# Minibinder mutations against a bacterial helix-turn-helix domain-containing protein

Target sequence: MSTTRVRIDPDDPSTLPEGRIDPARVDATTEAEIAAQEREDEEEAMQDMARYARRVRRRLGLSQTELARRIDVSHETIRNWEQGKRCPTGAARALLRVLDRAPETALRVL

Starting binder sequence: NEMSDEELADLVEEAIEKEVKEARKEGKEESGKEIKFLIDVMLELIKDDPELYERFREFLKKL

This is the structural model for those sequences.
């Protein structure tokens, strides 16, 4: 795709968008704001999942150690889920959803 | 709104397929105990839904 030299003339500063804002500085600020929002979203998601994992376990009436033993995962793994240090993925996420959706059935199978 | 049994089965099937594919790619013979637990609970949960039960069993045969 060929780029026309367009309505903005690099040799004429007056043809640049005028806003008293340095375009490079605005772009950098916007990128920083976007990055900060993404970090906040990621942290919130981790904490939501941590609270979810704890709620699911507590509804089963099991300690972290008891749940770990029954589903054959390490106690540290469950602790890390509930502290928001590690996000359950794949089978572990599906496992939590099953425990949440069908706690009585899950307890019979455990 | 609470997840339906069909939506739960979809999620469980996807998780199982991913774990099995990764294990085969790495040459691992062990299926995780989480996978066995997921299968057992799903079969018990949906045993009274003949269409979903059969769908899930067909899925298991193709793993």
């Amino acid at each position: 795709m060929s780029t026309t030299r367009v309505r903005i003339d690099p040799d004429d500063p007056s043809t640049l968008p005028e806003g008293r804002i340095d375009p490079a500085r605005v772009d950098a600020t916007t990128e920083a704001e976007i990055a900060a929002q993404e970090r906040e979203d990621e942290e919130e998601a981790m904490q939501d999942m941590a609270r979810y994992a704890r709620r699911v376990r507590r509804r089963l009436g099991l300690s972290q150690t008891e749940l770990a033993r029954r589903i054959d995962v390490s106690h540290e793994t469950i602790r890390n889920w509930e502290q928001g240090k590690r996000c359950p993925t794949g089978a572990a996420r599906a496992l939590l959803r099953v425990l949440d959706r069908a706690p009585e059935t899950a307890l019979r199978v455990l | 709104n609470e997840m339906s049994d069909e939506e739960l089965a979809d999620l469980v099937e996807e998780a199982i397929e991913k774990e099995v594919k990764e294990a085969r790619k790495e040459g691992k013979e062990e299926s995780g105990k989480e996978i066995k637990f997921l299968i057992d609970v799903m079969l018990e949960l949906i045993k009274d839904d003949p269409e979903l039960y059969e769908r899930f069993r067909e899925f298991l045969k193709k793993l």

All complexes here are modeled, and the binding outcomes drawn from them are predictions rather than measurements.

## 1. L8I + L11Q + E44R

The L8I + L11Q + E44R variant is predicted to bind far worse than the starting design, which remains the baseline. Originally, binder Leu8 and Leu11 cover target Ala94, Arg97, Val98 and Arg101, while binder Glu44 pairs with target Arg108. Arginine at 44 could repel that partner, but the variant has no reliable pose and the three effects cannot be separated.

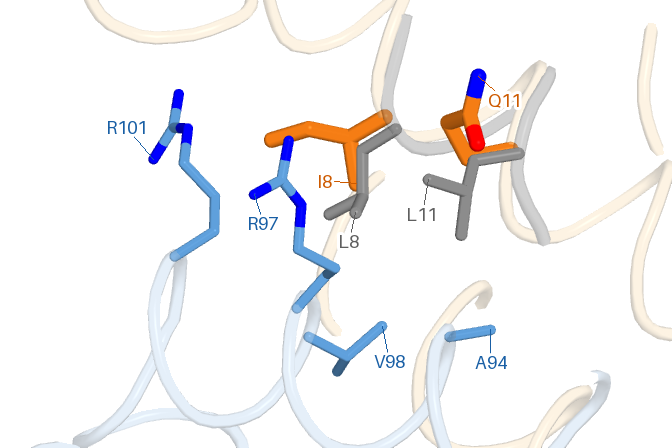
L8I and L11Q overlaid on the baseline pose near target Ala94, Arg97, Val98 and Arg101, with old side chains gray, new ones orange and target residues blue. These views use one predicted model apiece and draw its polar contacts as dashes; the discussion ignores those that don't recur across predictions.

## 2. A15R + F37N + V41S

Carrying A15R + F37N + V41S, the binder forms a far weaker predicted interaction than the baseline. Binder Phe37 and Val41 normally cover a hydrophobic target patch including Leu95, Val98 and Val109, and binder Ala15 grazes the target. The complex becomes uncertain, perhaps through the combination of lost nonpolar surface and added bulk.

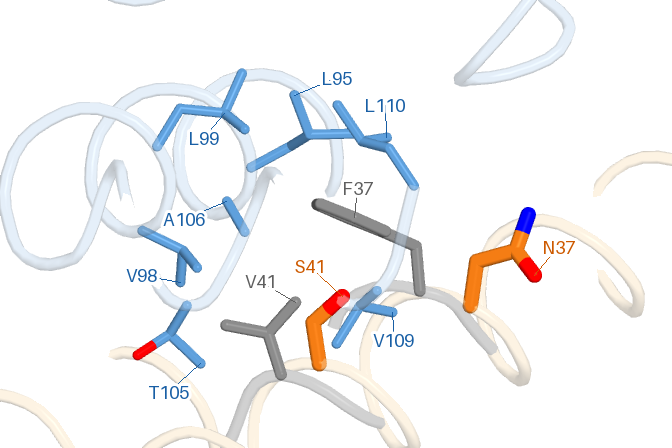
F37N and V41S overlaid on the baseline pose near target Leu95, Val98, Val109 and Leu110.

## 3. V12W + L38M + D40I

Introducing V12W + L38M + D40I sharply decreases predicted affinity. In the baseline, binder Val12 just reaches target Val98, Leu38 nestles against target Ala91, Ala94, Leu95 and Val98, and Asp40 touches target Val109. Tryptophan may crowd the interface, though no dependable pose emerges and no single mutation can be blamed.

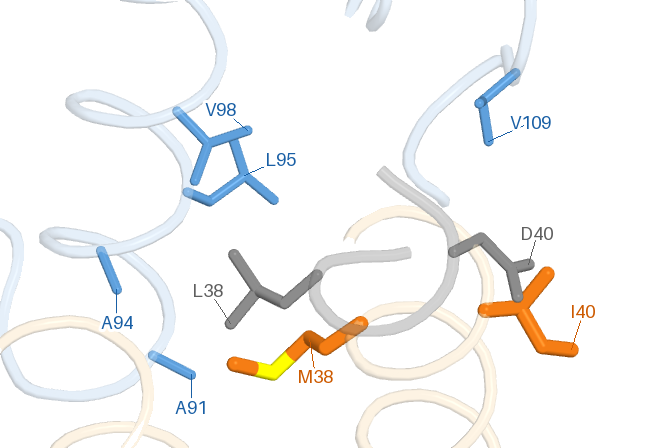
L38M and D40I overlaid on the baseline pose near target Ala91, Ala94, Leu95, Val98 and Val109.

## 4. E44P

The E44P variant shows much poorer predicted binding and cannot be placed with confidence. Binder Glu44, in helix 2, rests on target Thr105 and forms a salt bridge with target Arg108. Proline cannot supply that charge and may also distort the helix.

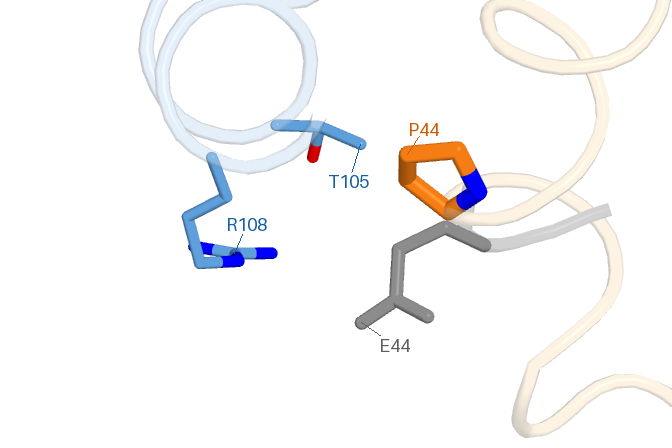
E44P overlaid on the baseline pose beside target Thr105 and Arg108.

## 5. V41Y

The V41Y substitution greatly reduces predicted affinity, leaving the binding mode unresolved. Binder Val41 fits between target Val98 and Val109. A large, rigid ring with a polar tip is probably hard to accommodate in this nonpolar space.

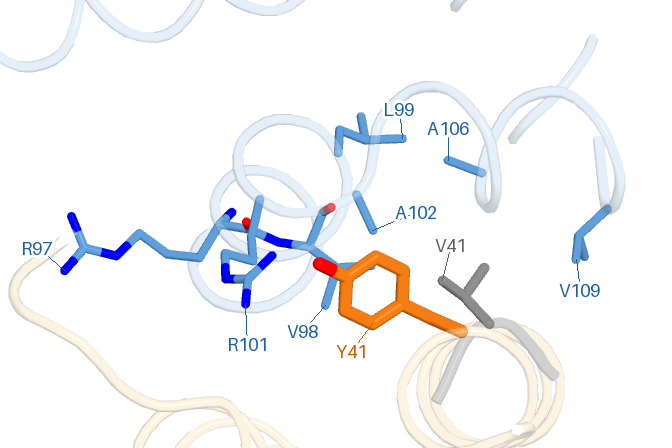
V41Y overlaid on the baseline pose among target Val98, Ala102, Ala106 and Val109.

## 6. E44N

The binder with E44N is predicted to fall far short of the baseline, again without a reliable pose. Asparagine is shorter than glutamate and uncharged, so it cannot form the salt bridge to target Arg108. All three replacements at binder position 44 remove the negative charge, suggesting that this pairing matters.

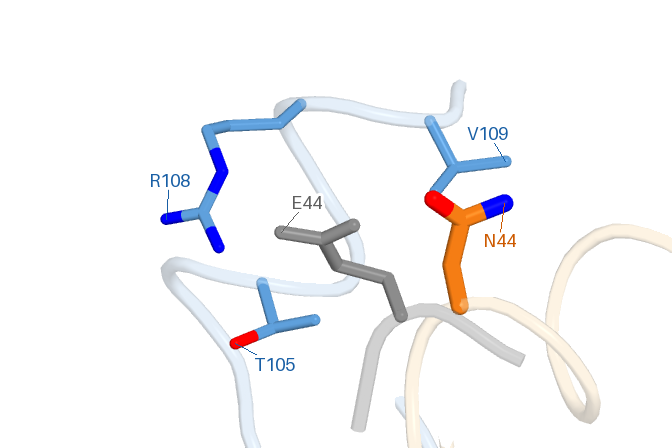
E44N with target Thr105, Arg108 and Val109.

## 7. A15M

The A15M variant is expected to bind far worse, and its placement is uncertain. Binder Ala15, in helix 1, lightly brushes target Gly90, Ala91 and Ala94. These small residues allow a close approach, which may leave no room for methionine or for the arginine of design 2.

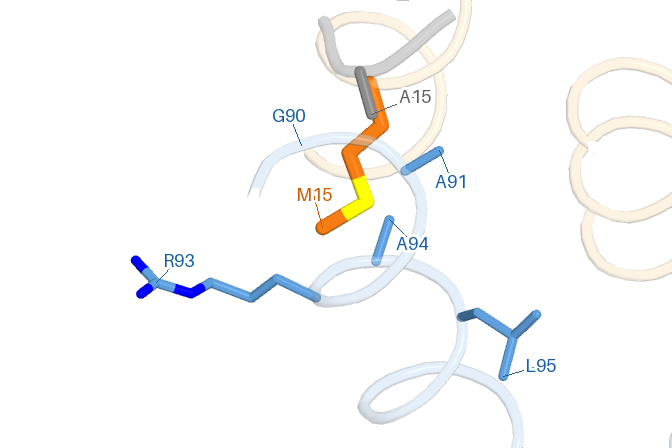
A15M overlaid on the baseline pose near target Gly90, Ala91 and Ala94.

## 8. L8Y

With L8Y, the modeled interaction is much weaker than that of the baseline. Binder Leu8 lies against target Val98 and the side chains of Arg97 and Arg101. The variant yields no trustworthy pose. Since the isoleucine-containing design 1 also fares badly, leucine's particular shape may matter, although only tyrosine is tested alone.

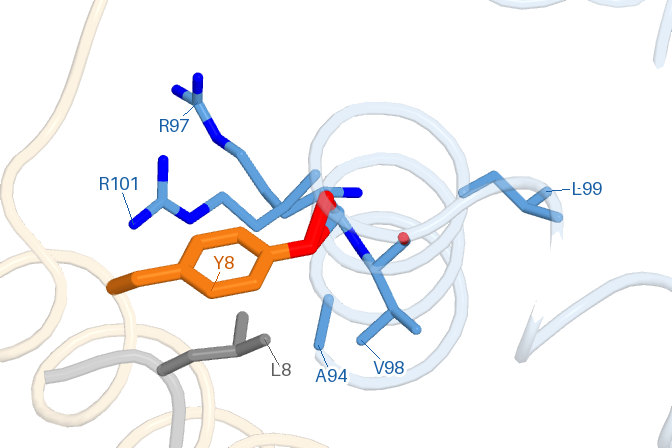
L8Y with target Arg97, Val98 and Arg101.

## 9. F37K

Introducing F37K greatly increases predicted affinity, and this design becomes the baseline. Binder Phe37 contacts target Leu95, Leu99, Ala106, Val109 and Leu110. Lysine keeps Leu95 and Leu110, adds Ile71 and hydrogen-bonds to the backbone of target Arg70. Binder Val41 also gains contact with target Leu110.

Lysine probably suits this spot because its long carbon chain lies on nonpolar surface while its amine reaches the backbone at the end of a target helix. The asparagine of design 2 would lack that reach.

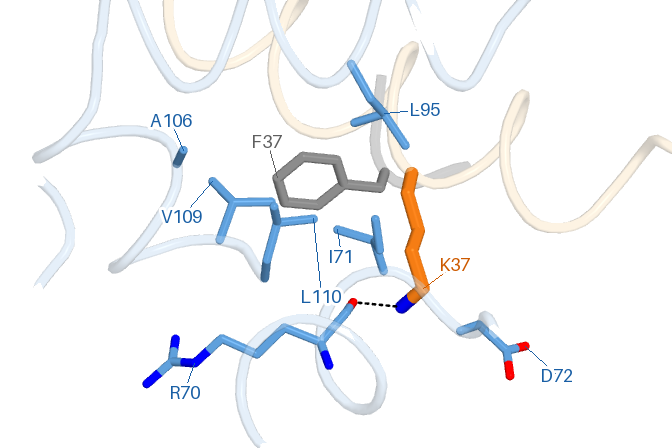
F37K with target Arg70, Ile71, Leu95 and Leu110.

## 10. D5V

The D5V variant shows poorer predicted binding than the new baseline. Binder Asp5 forms a salt bridge with target Arg101, whereas valine makes no lasting contact. The backbone hydrogen bond from binder Met3 to Arg101 also disappears, as does the contact of binder Leu38 with target Val98. The aspartate seems to help anchor the binder's N-terminal end.

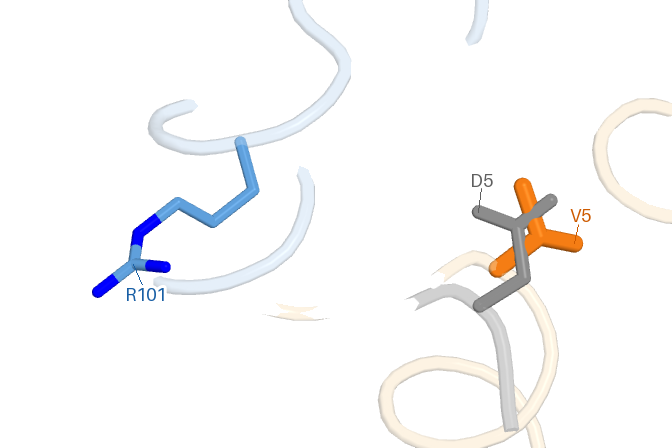
D5V beside target Arg101.

## 11. D5V + R55K + E58D

Together, D5V + R55K + E58D reduce predicted affinity. Binder positions 55 and 58, in helix 3, have no steady target contact before or after. Target Arg101 again loses both its salt bridge to Asp5 and its hydrogen bond to Met3, and binder Lys47 now sits near the like-charged target Arg108. Given design 10, D5V could account for the decline by itself.

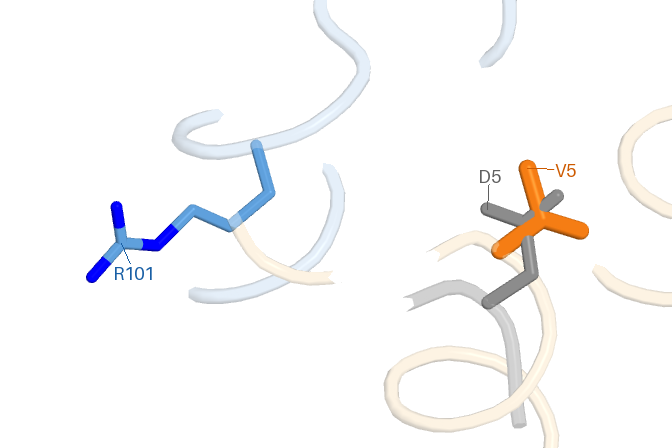
D5V in the triple variant, beside target Arg101.

## 12. E17A

The binder with E17A roughly matches the baseline in predicted binding and is not carried forward. Neither glutamate nor alanine at this helix 1 position engages the target, which probably explains why the charge is dispensable.

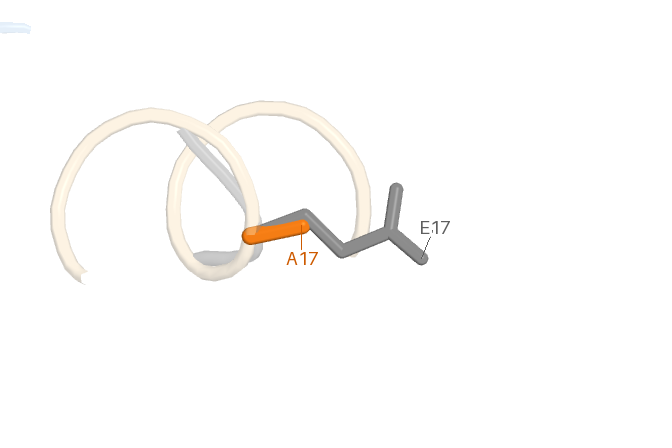
E17A, with no target residue close enough to draw.

## 13. L11Y

The L11Y variant is predicted to bind about as well, so the baseline stands. Binder Leu11 touches target Ala94, and tyrosine keeps that contact while extending to Arg97. Binder Met3 also picks up target Arg97, while Glu34 loses target Ala92. Position 11 evidently has room for a ring, but the added contact brings no clear benefit.

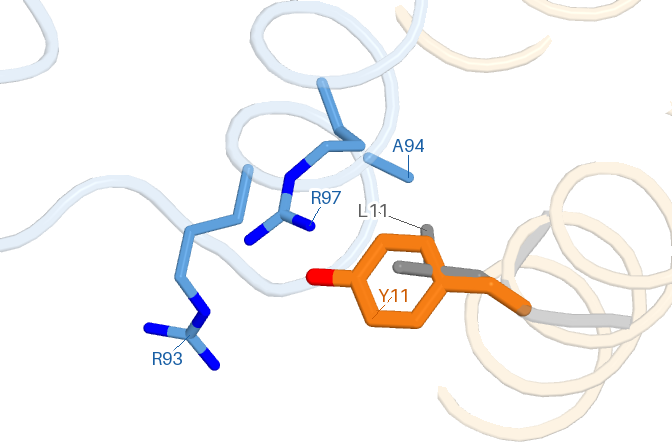
L11Y with target Arg93, Ala94 and Arg97.

## 14. L38F

Carrying L38F, the binder makes a far weaker predicted interaction than the baseline. Binder Leu38 sits against target Ala94, Leu95 and Val98. Phenylalanine reaches Ala91 but gives up Val98, and binder Glu34 loses target Ala92. Both side chains are hydrophobic, so shape is the likely issue, consistent with the poor result of the methionine-containing design 3.

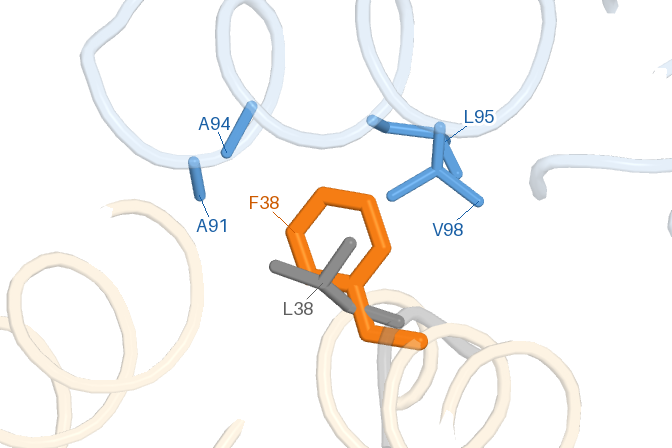
L38F with target Ala91, Ala94, Leu95 and Val98.

## 15. E19D + E34T + E54A

Introducing E19D + E34T + E54A increases predicted affinity, and all three mutations enter the baseline. Binder Asp19 keeps the hydrogen bond that Glu19 makes to the backbone of target Ala91 and adds packing against Gly90 and Ala91. Binder Thr34 touches target Ala91, where Glu34 touches Val73 and Ala92. Position 54 stays off the interface, and binder Ala15 settles against target Gly90.

Shorter side chains may allow a closer fit around the start of this target helix, but no design isolates any one of the three.

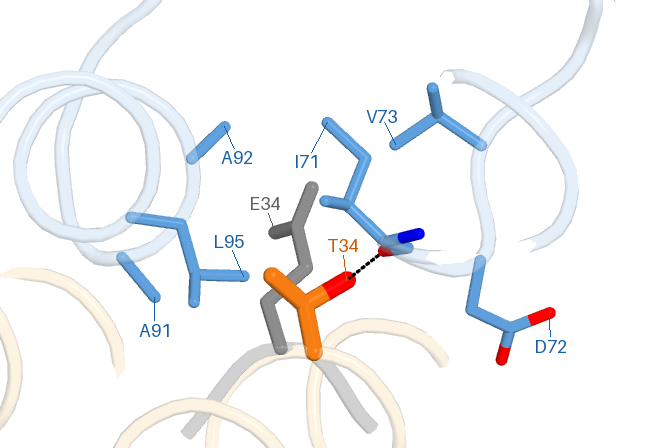
E34T with target Val73, Ala91, Ala92 and Leu95.

## 16. D10N + E29K + D40P

The D10N + E29K + D40P variant shows essentially unchanged predicted binding and is not kept. Binder positions 10 and 29 remain clear of the target. Pro40 presses on target Val109, which Asp40 only skims, and binder Thr34 gains target Leu95. Binder Lys37, however, loses its packing and hydrogen bond with target Arg70, so gains and losses may cancel.

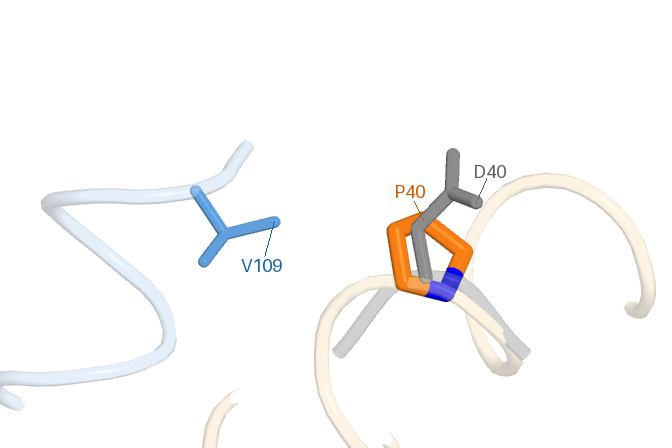
D40P beside target Val109.

## 17. N1S

The N1S substitution is about neutral for predicted affinity, leaving the baseline in place. It exchanges one small polar residue for another at the binder's N-terminus, where neither holds a contact with the target.

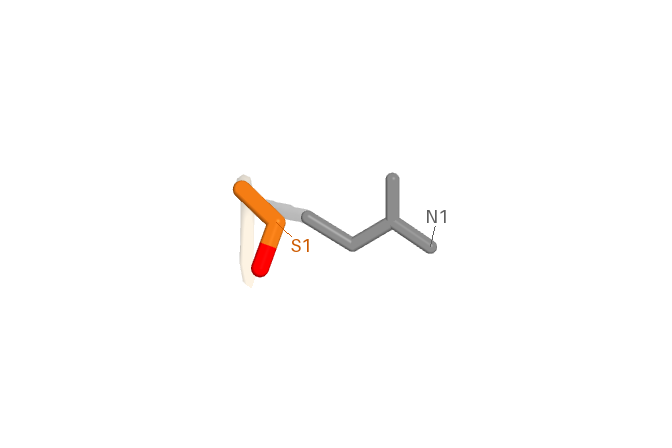
N1S, with no target residue within drawing range.

## 18. V41L

The binder with V41L is expected to bind about as well as the baseline and is not adopted. Like Val41, leucine contacts target Val98, Ala106 and Val109, but it trades Leu110 for Thr105. Binder Met42 gains target Val98, while Lys37 stops packing against target Arg70 and Asp72. The site seems to accept a slightly larger aliphatic residue, although tyrosine fares badly in the earlier background.

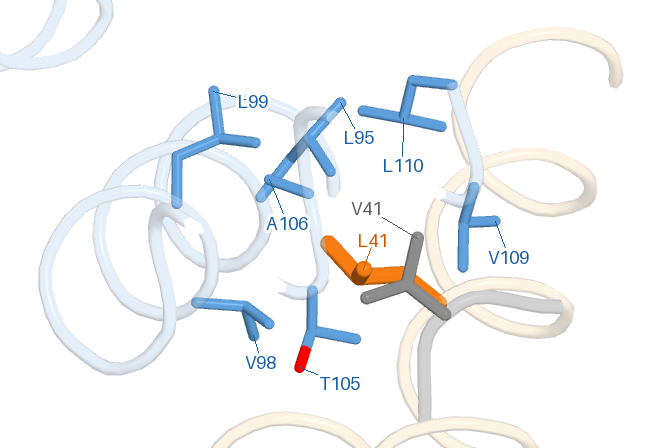
V41L with target Val98, Thr105, Ala106, Val109 and Leu110.

## The best design and what the target favors

Design 15 is the best overall, carrying E19D + E34T + F37K + E54A. It has a confidently modeled interface and is predicted to bind far better than the starting design.

Final binder sequence: NEMSDEELADLVEEAIEKDVKEARKEGKEESGKTIKKLIDVMLELIKDDPELYARFREFLKKL

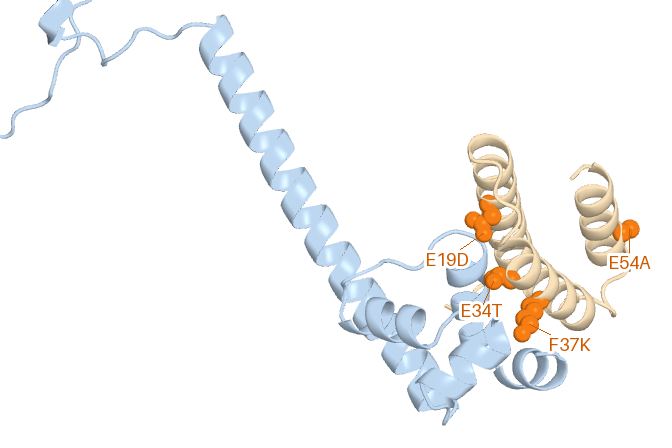
The final complex, with the target pale blue, the binder pale orange and side chains that differ from the start as orange spheres.

The predictions favor aliphatic side chains over the target's hydrophobic surface around Ala94, Leu95, Val98 and Val109: leucine at binder positions 8 and 38, and valine or leucine at 41. Binder position 37 does best with lysine, which in the final model touches target Ile71 and Leu110 and hydrogen-bonds to the backbone of Arg69 and Arg70.

Around this core, they favor acidic residues facing the target's arginines, with binder Asp5 at Arg101 and Glu44 at Arg108. Near target Gly90 and Ala91, compact residues appear to suit: binder Ala15, Asp19 and Thr34, the last two supported only as part of a combination.

The changes to avoid, on these predictions, are aromatic rings at binder positions 8, 38 and 41, a long side chain at 15, and loss of the negative charge at 5 or 44.